The binder covered a patch of strands and neighbouring loops on a cupin domain-containing protein from Alphaproteobacteria, a surface where nonpolar side chains lay among charged ones. All structures and binding effects described here were predicted by computation, and none was measured.

Target sequence: MSVQATLVHEADCELEGWEEPAPGLVTWRTLFSGERTPTRGLVQGVAEVRATLATRPGLHRHAHAETYYILSGRGVIDLDGEMRPLAPGDAVFIPGDAWHAAWSEGDEPLRILYTFAADAFEDVVYEFADKG

Starting binder, a 93-residue minibinder: NKLIAEIEELLKQMQELVDFIKEMLDKANEKQKPRVKRHYDVAADMLKMARRYAAAADGEEARKEAIDYLKEKLAILQQWAKQVKEIMAEPNQ

Modelled complex:
Amino acid sequence: MSVQATLVHEADCELEGWEEPAPGLVTWRTLFSGERTPTRGLVQGVAEVRATLATRPGLHRHAHAETYYILSGRGVIDLDGEMRPLAPGDAVFIPGDAWHAAWSEGDEPLRILYTFAADAFEDVVYEFADKG
Amino acid sequence: NKLIAEIEELLKQMQELVDFIKEMLDKANEKQKPRVKRHYDVAADMLKMARRYAAAADGEEARKEAIDYLKEKLAILQQWAKQVKEIMAEPNQ
Repeated sequence: MSVQATLVHEADCELEGWEEPAPGLVTWRTLFSGERTPTRGLVQGVAEVRATLATRPGLHRHAHAETYYILSGRGVIDLDGEMRPLAPGDAVFIPGDAWHAAWSEGDEPLRILYTFAADAFEDVVYEFADKG
Repeated sequence: NKLIAEIEELLKQMQELVDFIKEMLDKANEKQKPRVKRHYDVAADMLKMARRYAAAADGEEARKEAIDYLKEKLAILQQWAKQVKEIMAEPNQ
């Protein structure tokens, strides 16, 4: 598949999500990924992360570096144990293999523009932290 | 009930930390204010969610889970109180 300049709108992209720890807790729409678009070098999408009162997305890591830009909502990011508040306009650089998790602390989802330094999302292998 | 009393104590400690951050926001200079405000806004949301969870926790198991949740949030607010103190101590430029 040849690489081409590509324009998408998030509303036209497929809604996906994790079933664990709960359906609807983490959802996203992929904007660019090599298996879906004629693009390479970057994987990008828009995620919505909610807080449940009893659970939150678990810590995870992957070899590819990642960035977040907060589009809307307010929440927390756990970066290798350092907790930081998140608000619209914040940007986060997550080095490869850094443990991280982000979630909403309000009634609105935390909306995140995420980018991986990768050709395709399927190349990004997630490792989740064990719960003791 | 011991579990209810522990929940009330944890919420009280959270409220005190949120109040501290609010006090720092009120005292913050022009450069400090946006940074402290981001801490405060999320801390206030966090306390609101914590109160909602505590109110919904019915029975021994739910209350124990709420206590664990509140302890996690309290630890975050303790980190943020420290971070806010550091922001307030920075030289005004």

The binder met the target with its second and third helices. From helix 2, V42 rested against target R74, G75, P85 and E105, while D45 and R52 formed salt bridges with target R74 and D107. From helix 3, W80 lay across a strand at target M83, R84 and P85, and E72 and K73 paired with target R56 and E105. Binder Y53 and Y69 both touched L53 in a target loop. Each design made one swap in the parent, meaning the best binder up to that point.

With the starting binder as the baseline, E65→L left predicted affinity about where it was. Neither the glutamate nor the leucine at this helix 3 position made lasting contact with the target, so the added nonpolar surface had no partner.

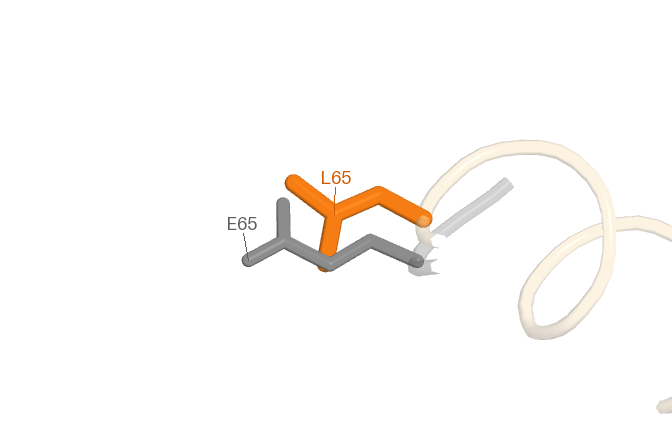
The E65→L swap, with no target residue near enough to draw; close-ups show the old side chain in gray, the new in orange and target residues in blue. Here and below, any dashes link polar atoms that lie close in one sampled model; a bond that most other predictions lack is treated as absent in the text.

Following Y53→H in helix 2, modelled binding was essentially unaltered. Histidine leaned on target L53 as tyrosine had, which suggested that a smaller, more polar ring could serve here.

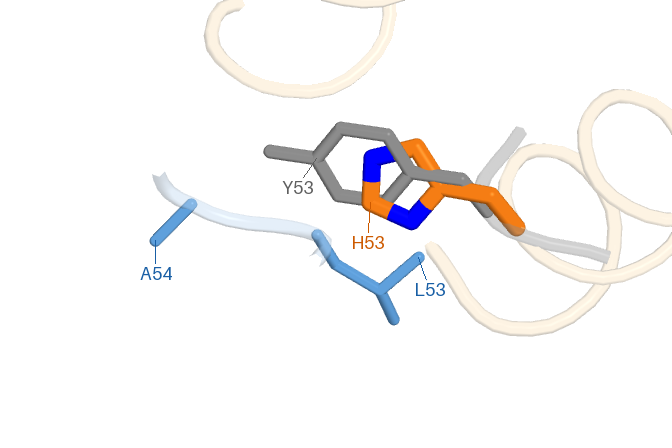
The Y53→H swap with target L53 and A54.

Predicted binding strength for the V42→A variant was lower than for the parent. Valine had fitted against target R74, G75, P85 and E105, whereas alanine only grazed P85, and binder R38 also lost touch with target A87. Removing two methyl groups probably left this part of the interface underfilled.

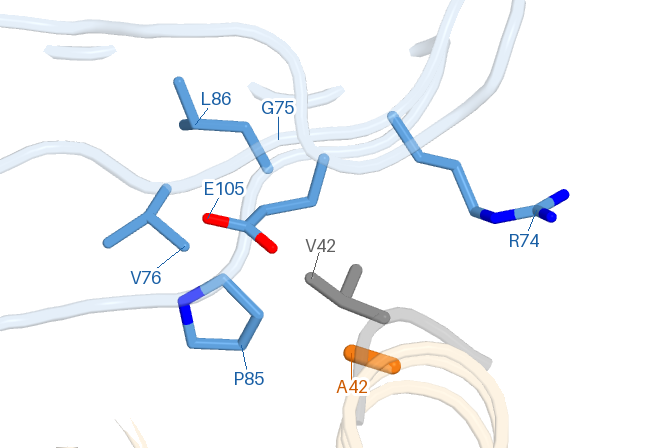
The V42→A swap with target R74, G75, V76, P85, L86 and E105.

Against the parent, K37→Q kept computed affinity near baseline. The swap removed a positive charge from helix 2, but neither side chain engaged the target.

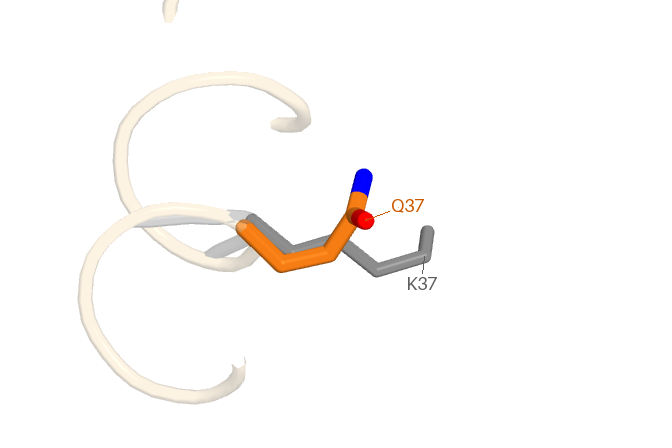
The K37→Q swap, with no target residue in drawing range.

After V42→E, predicted binding was greatly reduced. Glutamate still reached target R74 and P85 and even formed a salt bridge with R74, but the contacts with G75 and E105 disappeared, as did that between binder R38 and target A87. A carboxylate is costly to shield from water, and this one entered a site bordered by the target's acidic E105. Together with the alanine result, this suggested a need for nonpolar bulk that a salt bridge could not replace.

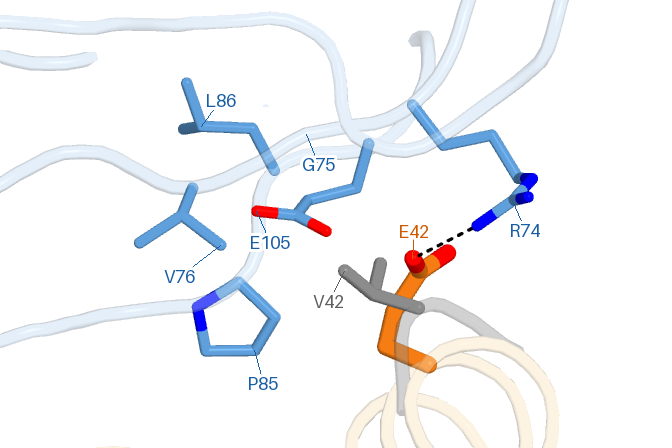
The V42→E swap with target R74, G75, V76, P85, L86 and E105.

The K73→Q variant seemed level with the parent in modelled binding strength. In place of lysine's salt bridge from helix 3 to target E105, glutamine made hydrogen bonds to both E105 and R56. Binder M49 gained contact with target G106, while V42 lost its contact with target E105. These exchanges may have roughly cancelled.

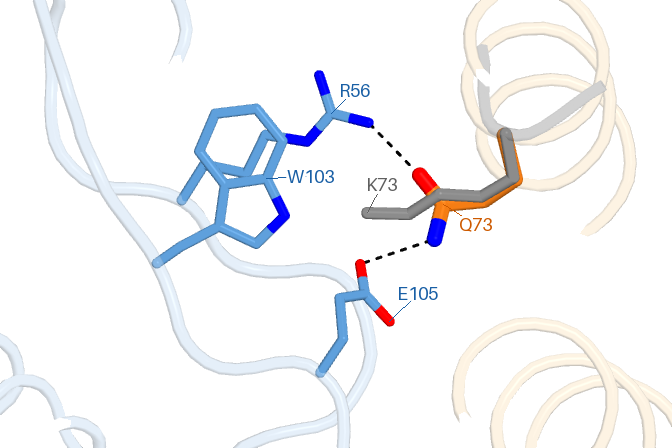
The K73→Q swap with target R56, W103 and E105.

Relative to the parent, Y53→F held predicted affinity about steady. Phenylalanine kept the contact with target L53 and added one with A54, to no clear benefit. The tyrosine hydroxyl appeared dispensable.

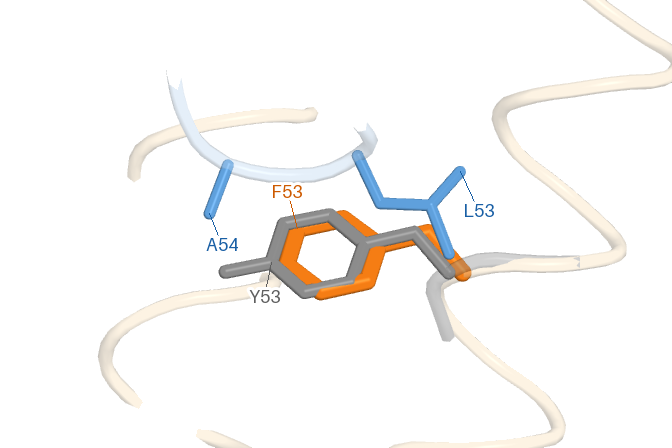
The Y53→F swap with target L53 and A54.

Following A66→V, computed binding was enhanced. Alanine at this helix 3 position had made no stable contact, but valine reached target L53. Neighbouring binder E65 now touched target L53 and A54, and M49 met target G106. The larger nonpolar side chain probably filled space beside the leucine and helped seat the helix against its loop. This design became the parent.

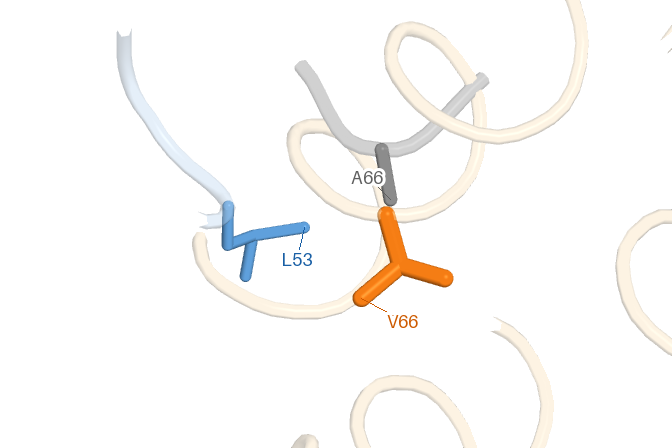
The A66→V swap with target L53.

Expected binding strength for D45→M was about that of the new parent. The salt bridge from helix 2 to target R74 gave way to methionine lying along R74, E105 and G106, while binder D41 and M49 lost their respective contacts with target R74 and G106. The new packing may have made up for those losses.

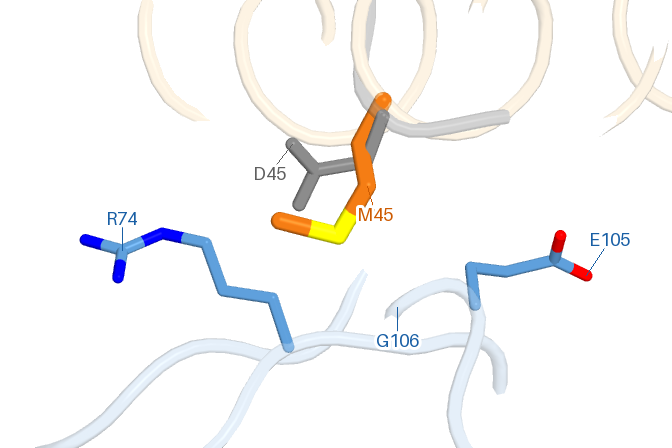
The D45→M swap with target R74, E105 and G106.

With the parent as the baseline, A56→E made little difference to predicted affinity. This helix 2 position had no persistent target contact before or after, so the new charge found nothing there to pair with.

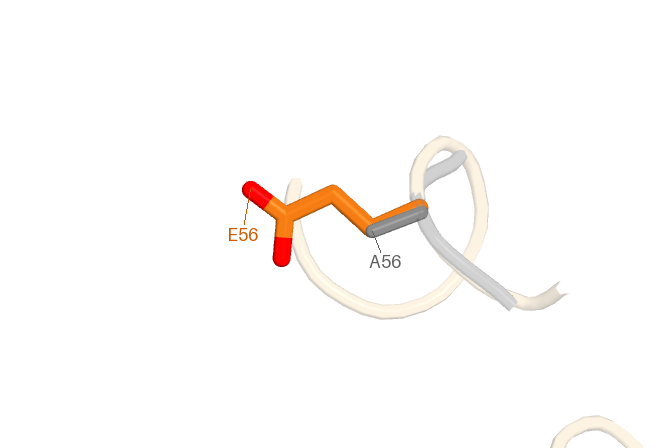
The A56→E swap, with no target residue close enough to show.

After K2→P, modelled binding was much the same. Neither residue engaged the target. Proline can disrupt a helix, but it is often tolerated in the first turn, which may explain its lack of effect at the start of helix 1.

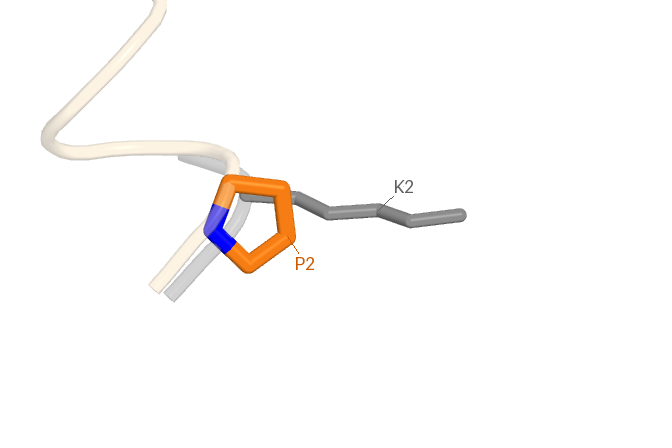
The K2→P swap, with no target residue nearby to draw.

Predicted binding strength for K73→Y appeared level with the parent. Lysine had paired with target E105 while sitting near the like charge of target R56. Tyrosine hydrogen-bonded to E105 and lay against both it and target L53. Other contacts shifted in both directions: binder K48 gained a salt bridge with target D107, for example, while V42 and M49 lost touch with target G75 and G106. The interface seemed to accommodate the ring without profiting from it.

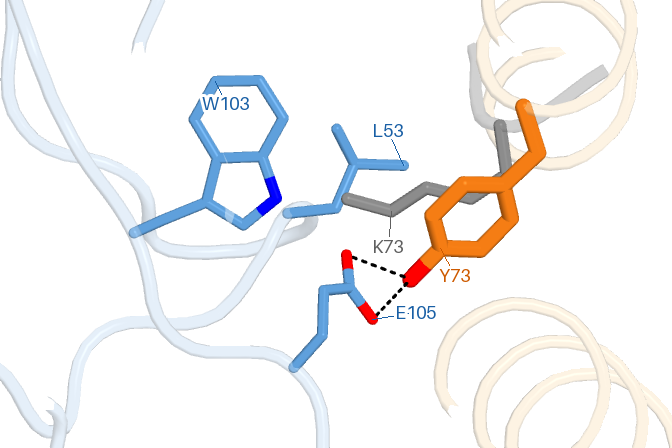
The K73→Y swap with target L53, W103 and E105.

Measured against the parent's prediction, Y69→R lowered computed affinity. Arginine kept the contact from helix 3 to target L53 and added a hydrogen bond to the A54 backbone, and binder K48 paired with target D107. However, binder D41, V42 and E65 lost their respective contacts with target R74, E105 and L53. A flexible, charged side chain was probably a poorer neighbour for the leucine than an aromatic ring.

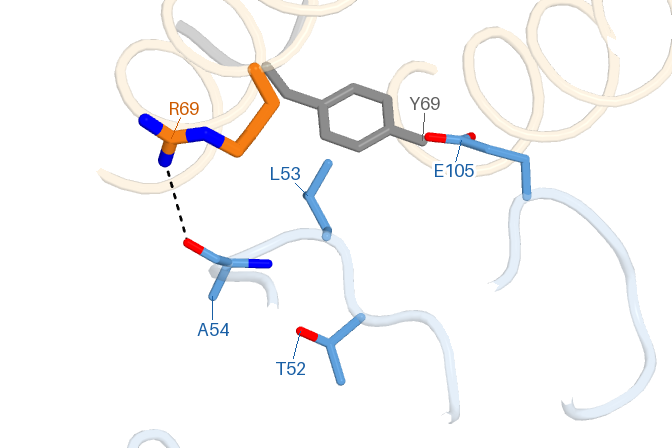
The Y69→R swap with target T52, L53, A54 and E105.

Following W80→F, predicted binding was stronger. Phenylalanine stayed against target M83, R84 and P85, but gave up tryptophan's contact with V76 and its hydrogen bond to the M83 backbone. Binder E65 also lost touch with target A54. These losses did not explain the gain, though a compact, wholly nonpolar ring may have sat more comfortably on the strand. The swap was carried forward with V66 as the new parent.

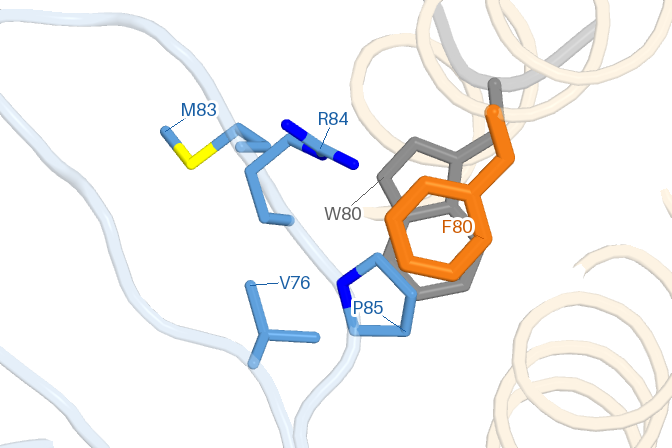
The W80→F swap with target V76, M83, R84 and P85.

Modelled binding strength for F80→Y fell below that of the parent. Tyrosine touched the same target residues, M83, R84 and P85, while binder M49 lost contact with target G106. The added hydroxyl made no hydrogen bond to the target and may have been crowded or cut off from water. Phenylalanine was retained.

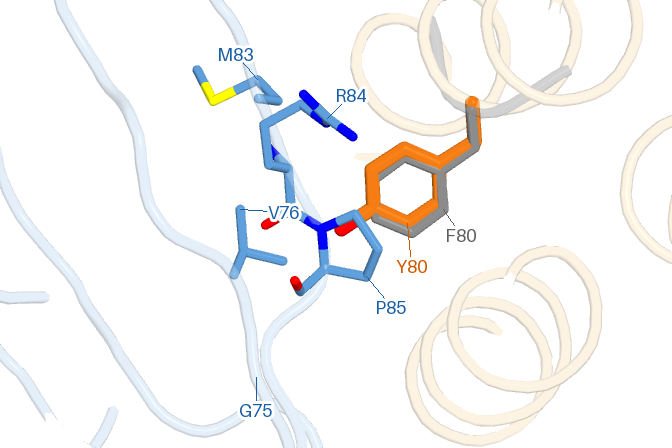
The F80→Y swap with target G75, V76, M83, R84 and P85.

Compared with the parent, K73→A kept expected affinity near baseline. Alanine only brushed target L53, giving up the salt bridge to E105 but also removing the charge near target R56. Binder I76 gained contacts with target L53 and W103, and Y69 with A54, while V42 and Y53 lost some of theirs. As with glutamine and tyrosine, the lysine appeared to have offered little net advantage.

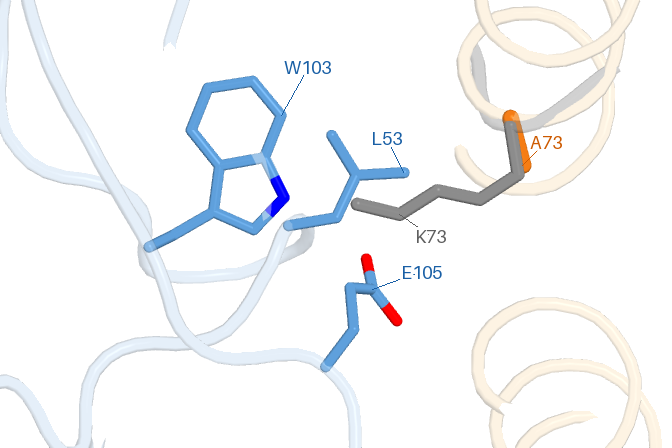
The K73→A swap with target L53, W103 and E105.

After D45→E, computed binding was largely unaltered. Despite having the same charge, the longer side chain lost the salt bridge to target R74 and only skimmed E105 and G106. Binder V42 also lost contact with target R74 and G75. The contacts did not explain why this cost so little, but the result agreed with the methionine swap in suggesting that the bridge was optional.

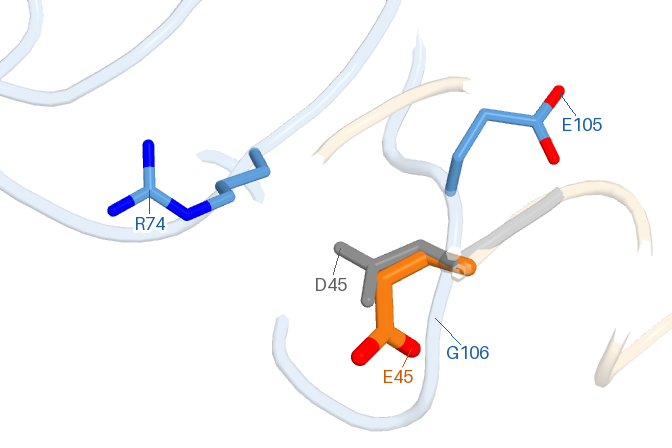
The D45→E swap with target R74, E105 and G106.

The best design overall carried A66→V and W80→F. It was predicted to bind better than the starting binder, and its interface was modelled with confidence.

Final binder: NKLIAEIEELLKQMQELVDFIKEMLDKANEKQKPRVKRHYDVAADMLKMARRYAAAADGEEARKEVIDYLKEKLAILQQFAKQVKEIMAEPNQ

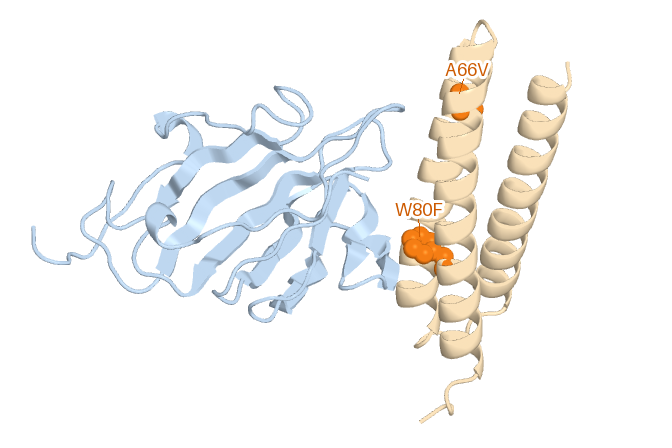
The whole final complex, with the target in pale blue, the binder in pale orange and the side chains that differ from the start as orange spheres.

For this target, the predictions favored well-fitted, largely nonpolar side chains at four binder positions. Position 42, facing target R74, G75, P85 and E105, did better with valine than with the smaller alanine, and far better than with glutamate. Position 80, over target M83 to P85, preferred phenylalanine to both the bulkier tryptophan and the hydroxyl-bearing tyrosine. Around target L53, valine was favored over alanine at binder position 66, and tyrosine over arginine at 69.

Binder positions 45, 53 and 73 touched the target but tolerated every replacement tried, and swaps made where there was no contact before or after had little predicted effect. The salt bridges from binder R52 and E72, and the hydrogen bonds from Q79 and Q83 to the target backbone, were present in both the starting and final binders, but their importance went untested. Overall, the predictions favored keeping close nonpolar contact with the target's M83 to P85 strand and L53 loop, and avoiding shrinking position 42 or placing charge at 42 or 69, even when that charge offered a new salt bridge or hydrogen bond.